A nanobody against the Escherichia coli PapB/FocB family fimbrial regulator

The surface this nanobody covers is mostly helical, with a short loop at one edge. Acidic and basic side chains surround a modest patch of leucine and tyrosine. The target is an Escherichia coli fimbrial expression transcriptional regulator of the PapB/FocB family, possibly a single domain of it. All structures and changes in binding described here come from computer prediction, with no experimental measurement.

Target sequence: MDDYVSVCWVEQKIKDGFIPGEMTDTHFNLLVALTTIYSEKVILALRLYLVDGYPRKDACERYNVSPGYFSVCLNRLDRTYRTARVLADYYFQV

Starting nanobody: QVQLVESGGGLVQVGGSLRLSCVVSGSDFSSYSVGWYRQAPGKRREMVADILTDGKTNYAGSVKGRFTISRDNAKKTSYLQMNNVKPEDTGVYYCRLFGIDSYWGQGTQVTVSS

Predicted structure:
């Protein structure tokens, strides 16, 4: 409980979620593969933002993705990322 | 093994035209969206155009109306038709496949001269 809240505050203070353009293509593909996001244009918009470093507005406009839906999918990726980090501890420490 | 080979680059005069090709081997090409990127000296690689699996196309604002991306699934080839080229179009042009794995070509140089 406290660990999740602390992680959220640290990320809010140092990084406000994902940093545009800093995710590798392989990391992005693996995260998407762990989700139920299947829309090609949404995935391409998220990639333009997270991997290629374009602003969110530009990514949404290029692929005609609503900003609200983009945010929902981005939050889904963030939850998947956080869960995967915790899950990795069980694979590499246990 | 997936391979992408770009060709068709070279020297072109301002206002001229050039057609780039990206031939793909070792994959089910029709299952991938294809992107074209370019990199000018000293700049980050930027997305120029892409064509989705359903044939829908998207362009960077700087090239919209001048460049046309297409694909021929039978030939496993994507084309980038560059018309009315400008000096800022100079750079190395790369094709890529969007999918579970990321695949890139080695690039082809385009130089726009006055």
């Amino acid at each position: 409980m406290d660990d999740y809240v602390s992680v959220c505050w640290v990320e809010q203070k140092i990084k406000d979620g994902f940093i545009p353009g800093e995710m590798t293509d392989t990391h992005f593909n693996l995260l998407v593969a762990l989700t139920t996001i299947y829309s090609e244009k949404v995935i391409l918009a998220l990639r333009l933002y997270l991997v290629d470093g374009y602003p969110r507005k530009d990514a949404c406009e290029r692929y005609n993705v609503s900003p609200g839906y983009f945010s929902v999918c981005l939050n889904r990726l963030d939850r998947t990322y956080r869960t995967a980090r915790v899950l990795a501890d069980y694979y590499f420490q246990v | 093994q997936v391979q992408l080979v770009e060709s068709g680059g070279g020297l072109v005069q301002v206002g001229g035209s050039l057609r780039l090709s990206c031939v793909v081997s070792g994959s089910d090409f029709s299952s991938y969206s294809v992107g074209w990127y370019r990199q000018a000296p000293g700049k980050r690689r930027e997305m120029v155009a892409d064509i989705l699996t359903d044939g829908k196309t998207n362009y960077a604002g700087s090239v919209k109306g001048r460049f046309t991306i297409s694909r021929d699934n039978a030939k496993k080839t994507s084309y980038l038709q560059m018309n009315n080229v400008k000096p800022e179009d100079t750079g190395v042009y790369y094709c890529r496949l969007f999918g579970i794995d990321s695949y890139w070509g080695q690039g082809t140089q385009v130089t726009v001269s006055s």

Numbering runs sequentially along each chain, not by an antibody scheme. Each variant is compared with the parent, the best design up to that point, and every replacement is in the binder.

In the starting model, the binder's Ser33 in CDR1 and Leu52 and Thr53 in CDR2 gather around target Glu40, while its Asp50 and Asn58 meet target Tyr63. From the binder's framework, Tyr37 reaches target Asp52, and Met47 reaches target Leu48 and Tyr54. CDR3 covers target Asp25, Asn29, Leu44 and Arg47.

Phe98Tyr with Ser102Glu, both in CDR3, is predicted to be strongly deleterious. In the parent, Phe98 rests against target Leu44 and Arg47, and Ser102 hydrogen-bonds to target Asp25. The variant cannot be placed reliably on the target. A glutamate beside Asp25 could be repelled, but the added hydroxyl at 98 may also contribute.

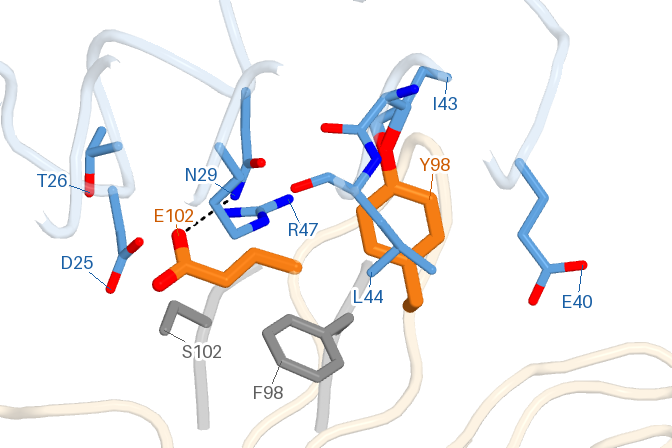
Phe98Tyr and Ser102Glu near target Asp25, Leu44 and Arg47, with old side chains in gray, new ones in orange and target residues in blue. The close-ups each come from a single predicted structure, whose polar contacts are dashed; only those that persist from model to model count as bonds in the text.

The pair Thr53Phe and Phe98Met is predicted to be deleterious. The binder's Thr53 holds target Glu40 through both backbone and side chain, and phenylalanine has no hydroxyl for the second bond. Methionine also removes the ring lying against target Leu44. With no dependable binding position for the variant, neither explanation can be checked.

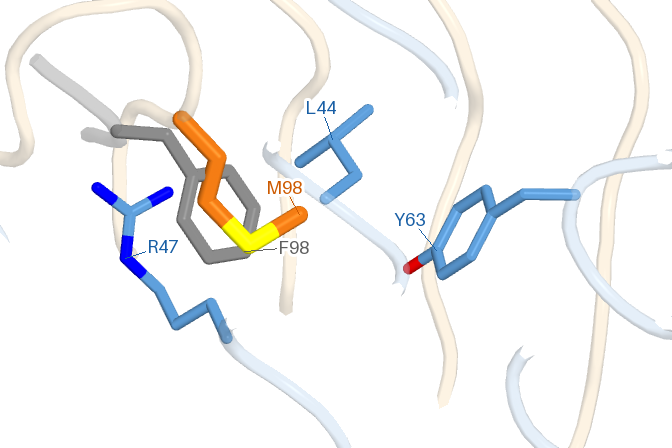
Phe98Met with target Leu44, Arg47 and Tyr63.

For Phe98Gln with Asp101Arg, the prediction is neutral. Gln98 keeps the contact with target Leu44 but gives up target Arg47, and Arg101, like the aspartate before it, only grazes the target. The binder's Arg96 gains a salt bridge to target Asp52, and its Gly99 backbone bonds to target Arg47. Hydrogen bonds to target Glu40 and Asn29 are lost, so gains and losses may cancel. The starting design remains the parent.

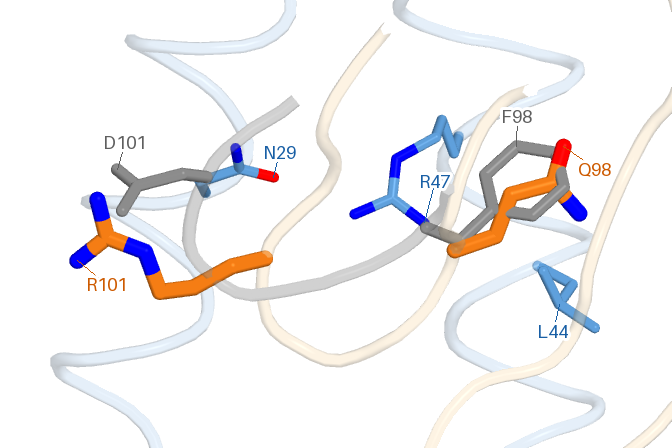
Phe98Gln and Asp101Arg with target Asn29, Leu44 and Arg47.

Ser33Ala together with Phe98Ser is predicted to be beneficial. Position 33 trades a hydrogen bond to target Glu40 for a nonpolar contact with target Leu44, while Ser98 only brushes Leu44 and Arg47. The binder's Arg96 bridges to target Asp52, its Gly99 backbone bonds to target Arg47, and its Trp104 bonds to target Asp25, although the Ile100 bond to target Asn29 goes. Removing the ring may let CDR3 settle differently, but neither replacement can be credited alone. This variant becomes the parent.

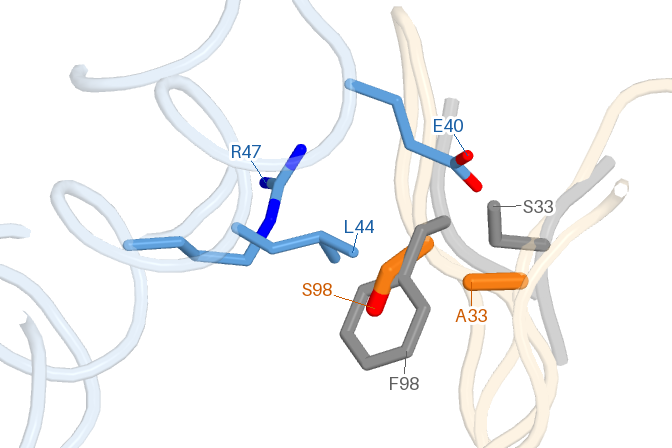
Phe98Ser and Ser33Ala with target Glu40, Leu44 and Arg47.

Ser102Lys on its own is predicted to be strongly deleterious. The serine's hydrogen bond to target Asp25 gives way to a model with no trustworthy arrangement of the two chains. Lysine might seem a good partner for aspartate, but it is much longer than serine, and target Arg47 is nearby with the same charge.

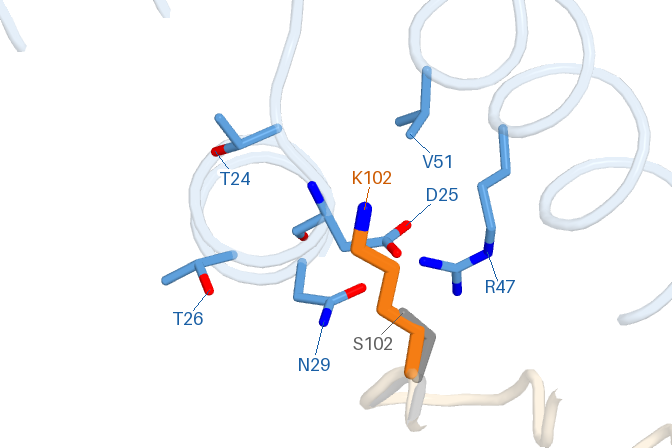
Ser102Lys, overlaid on the parent's pose, with target Asp25, Asn29 and Arg47.

A strongly deleterious effect is predicted for Leu52Lys with Asp101Leu. The binder's Leu52 lies against target Glu40 and Leu44, whereas its Asp101 is peripheral. The variant finds no reliable placement. Putting a charge against Leu44 is a plausible cost, even with Glu40 close by, though the change at 101 cannot be excluded.

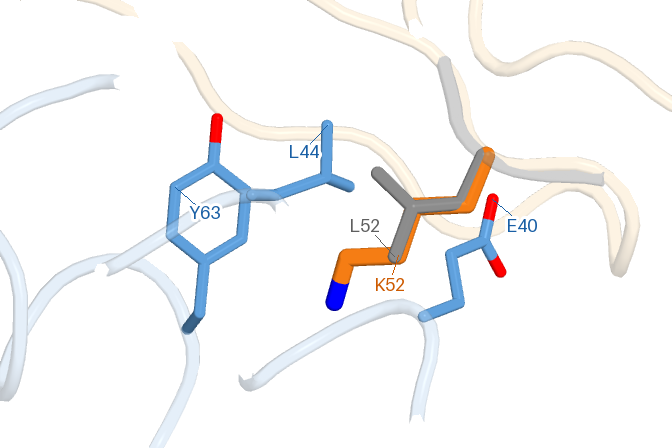
Leu52Lys, overlaid on the parent's pose, with target Glu40, Leu44 and Tyr63.

Gly99Arg, in CDR3, is predicted to be beneficial. Position 99 keeps its backbone hydrogen bond to target Arg47, and the new side chain has no evident partner. The gains lie nearby, where the binder's Ile100 now meets target Val32 and its Ser102 adds a bond to target Arg47. The effect may therefore be indirect, through the shape of the loop. Arg99 is carried forward in the new parent.

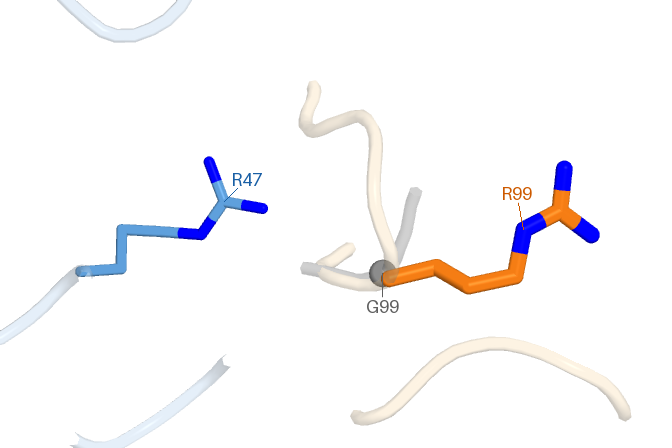
Gly99Arg with target Arg47.

Combining Arg96Asn and Ser102Trp is predicted to be strongly deleterious. The binder's Arg96 forms salt bridges to target Asp25 and Asp52, while the short, uncharged asparagine makes no lasting contact. Trp102 leans on target Asn29 and Arg47 in place of serine's hydrogen bonds, and the Arg99 backbone loses target Arg47. Added bulk apparently does not make up for the lost polar contacts.

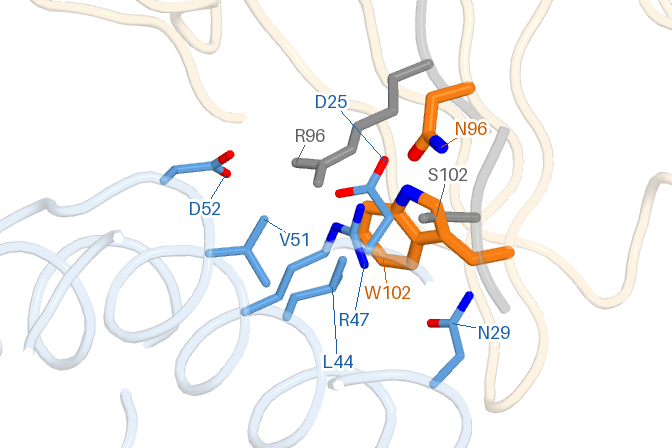
Ser102Trp and Arg96Asn with target Asp25, Asn29, Arg47 and Asp52.

Arg96Ala alone is also predicted to be strongly deleterious. Alanine can form neither salt bridge, and the binder's position on the target becomes uncertain. This isolates position 96 and suggests that a long, positive side chain matters here, despite the like charge of target Arg47.

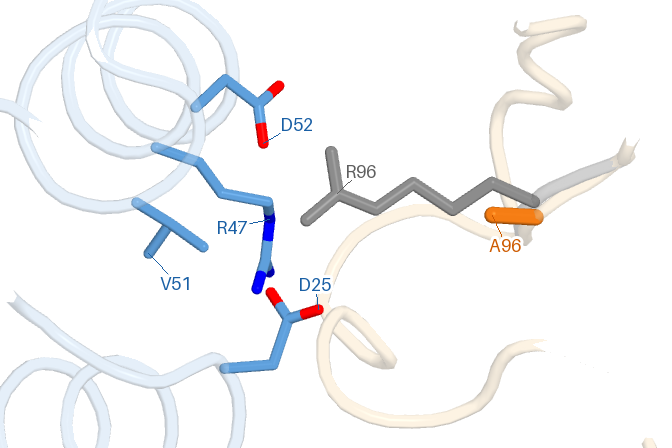
Arg96Ala, overlaid on the parent's pose, with target Asp25, Arg47 and Asp52.

With Ala33Tyr and Asp101Phe, the predicted effect is strongly deleterious. The binder's Ala33 sits against target Leu44, and its Asp101 skims target Asn29 and Arg47. No convincing complex emerges with the two rings. Tyrosine may be too large for the space at 33, although the two replacements are not separated.

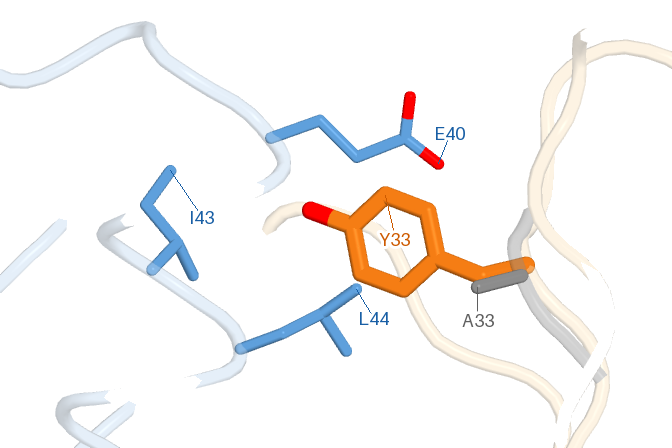
Ala33Tyr with target Glu40, Ile43 and Leu44.

In CDR2, Asp50His is predicted to be strongly deleterious. Histidine still touches target Tyr63 but loses the hydrogen bond that aspartate makes to it. New bonds form to target Arg62, while the binder's Leu52 leaves target Leu44 and its Ser102 loses both hydrogen bonds. The carboxylate, a good acceptor for a tyrosine hydroxyl, seems to help position the wider interface.

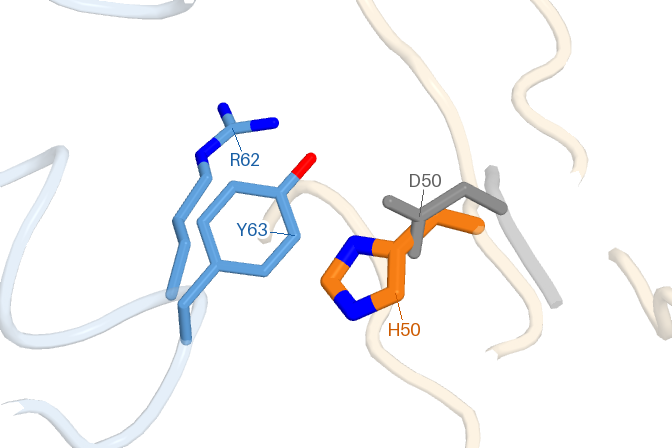
Asp50His with target Arg62 and Tyr63.

Thr53Ser is predicted to be neutral. Serine preserves both hydrogen bonds to target Glu40 and gives up only some close packing against it. The hydroxyl thus appears more useful than the methyl group. The parent keeps Thr53.

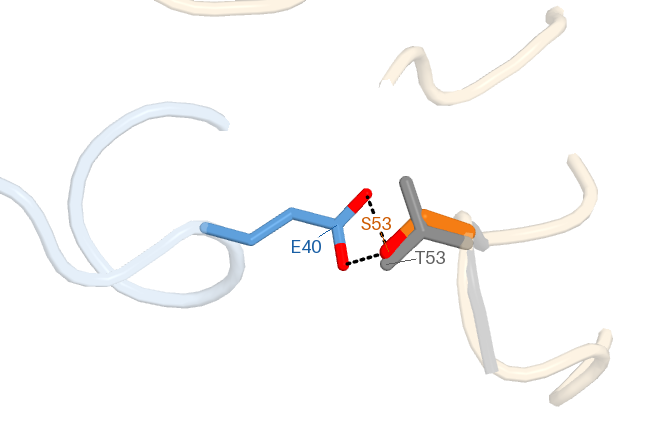
Thr53Ser with target Glu40.

The prediction for Ser102Gly is strongly deleterious. Glycine removes the hydroxyl that bonds to target Asp25 and Arg47, and the variant has no well-defined binding position. Since lysine also fares poorly here, small size and a hydrogen-bonding group may both be needed. Glycine could also loosen the loop.

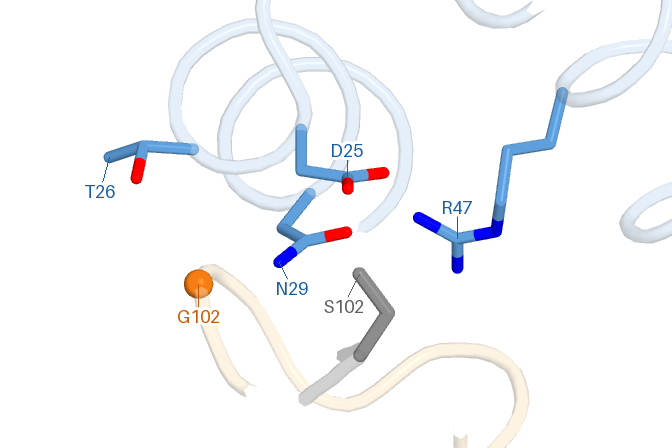
Ser102Gly, overlaid on the parent's pose, with target Asp25, Asn29 and Arg47.

Arg99Trp is predicted to be deleterious. Tryptophan retains the backbone bond to target Arg47 and adds a hydrogen bond to the backbone of target Tyr38, but the binder's Ser102 loses its bond to Arg47. The ring may shift the loop at a cost greater than the new contact is worth.

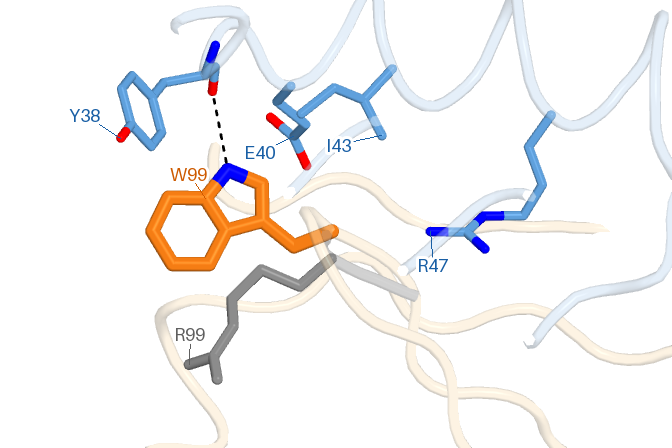
Arg99Trp with target Tyr38, Glu40, Ile43 and Arg47.

Likewise, Arg99Tyr with Asp101Gly is predicted to be deleterious. Tyr99 bonds to the backbone of target Tyr38 and lies against target Glu40 and Ile43, and the Gly101 backbone bonds to target Arg47. However, the binder's Ile100 leaves target Val32 and its Ser102 loses target Arg47. These are the contacts that arrive with Arg99, which supports the idea that loop shape counts for more than added local contacts.

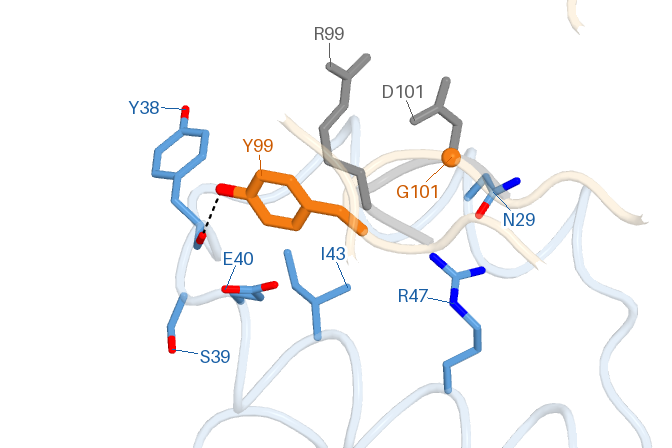
Arg99Tyr and Asp101Gly with target Tyr38, Glu40, Ile43 and Arg47.

Pairing Ala33Tyr with Leu52Phe is predicted to be strongly deleterious. In this parent, the binder's Leu52 fits among target Glu40, Lys41, Leu44 and Tyr63, and its Ala33 also touches Leu44. The variant cannot be docked with confidence. Crowding is a likely cause, but because Tyr33 appears in an earlier poor variant too, the effect of Phe52 itself is unknown.

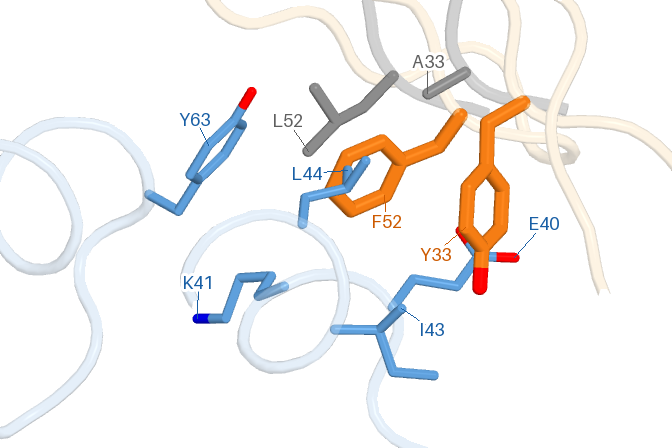
Leu52Phe and Ala33Tyr with target Glu40, Lys41, Leu44 and Tyr63.

Ser98Phe, which restores the starting residue, is predicted to be strongly deleterious. Serine's light touch on target Leu44 and Arg47 is replaced by an unresolved interface. Phenylalanine fits in the starting design, so the result depends on context. With Ala33 and Arg99 present, there may no longer be room for the ring.

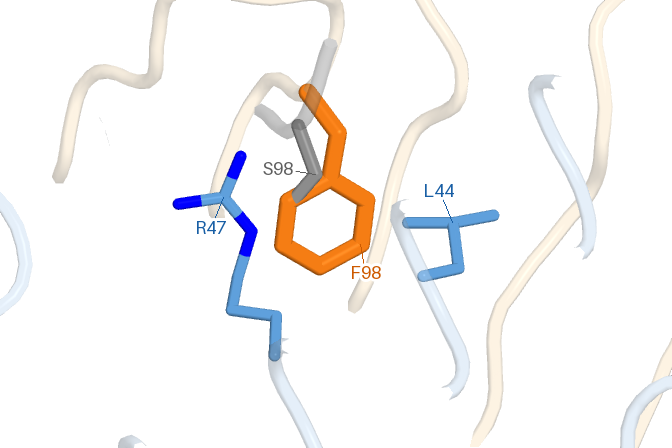
Ser98Phe with target Leu44 and Arg47.

For Ser98Ile with Ser102Asp, a strongly deleterious outcome is predicted. Isoleucine adds branched bulk beside target Leu44, and aspartate puts a negative charge where serine bonds to target Asp25. Either could account for the lack of a credible complex.

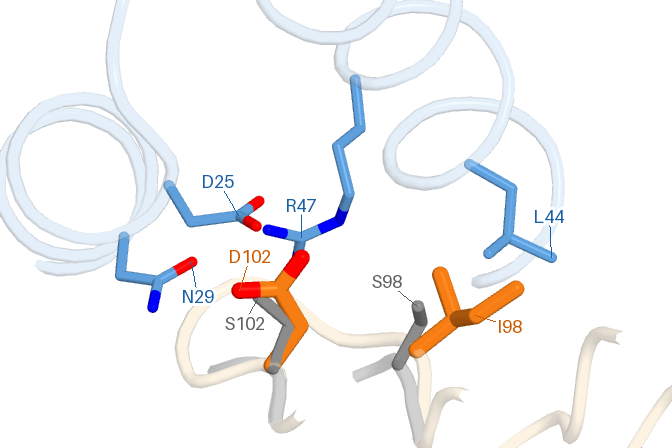
Ser98Ile and Ser102Asp, overlaid on the parent's pose, with target Asp25, Asn29, Leu44 and Arg47.

Lys56Ser with Arg96Lys is predicted to be beneficial. In CDR2, Ser56 makes no persistent contact but removes a positive charge near target Lys41. The binder's Lys96 keeps the salt bridge to target Asp25, loses the one to target Asp52, and stays near target Arg47 without pressing against it. The binder's Tyr37 gains packing against target Asp52, while its Ser102 loses its bonds to target Asp25 and Arg47. Relief of repulsion may contribute, but the contacts do not fully explain the gain, and neither replacement is isolated. Both are kept.

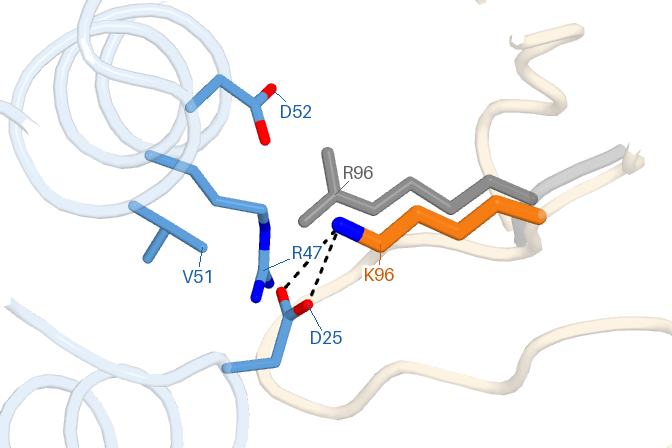
Arg96Lys with target Asp25, Arg47, Val51 and Asp52.

This variant is the best design overall, carrying Ser33Ala, Lys56Ser, Arg96Lys, Phe98Ser and Gly99Arg. It is predicted to bind far better than the start, with moderate confidence in the modelled interface.

Final nanobody: QVQLVESGGGLVQVGGSLRLSCVVSGSDFSSYAVGWYRQAPGKRREMVADILTDGSTNYAGSVKGRFTISRDNAKKTSYLQMNNVKPEDTGVYYCKLSRIDSYWGQGTQVTVSS

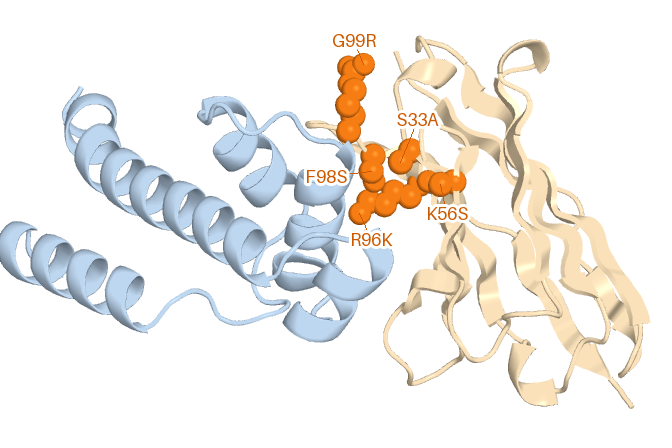
The whole final complex, with the target in pale blue, the binder in pale orange and side chains that differ from the start as orange spheres.

On this target, the predictions favor a long, positive side chain at binder position 96 to pair with target Asp25. They favor aspartate at 50 for target Tyr63, a small hydroxyl-bearing residue at 53 for target Glu40, and leucine at 52 against target Leu44 and its neighbors. The framework contacts from the binder's Tyr37 and Met47 persist, though their importance is untested.

Around CDR3, the preferred combination is small residues at 33 and 98, arginine at 99 and serine at 102, which in the final model bonds to target Asn29. An uncharged residue at 56 may help beside target Lys41. The predictions disfavor removing the charge at 96, replacing the serine at 102, and putting aromatic rings at 99 or, once the loop has this form, at 98. Variants with a ring at 33 or a lysine at 52 also fare poorly, although only paired replacements test them.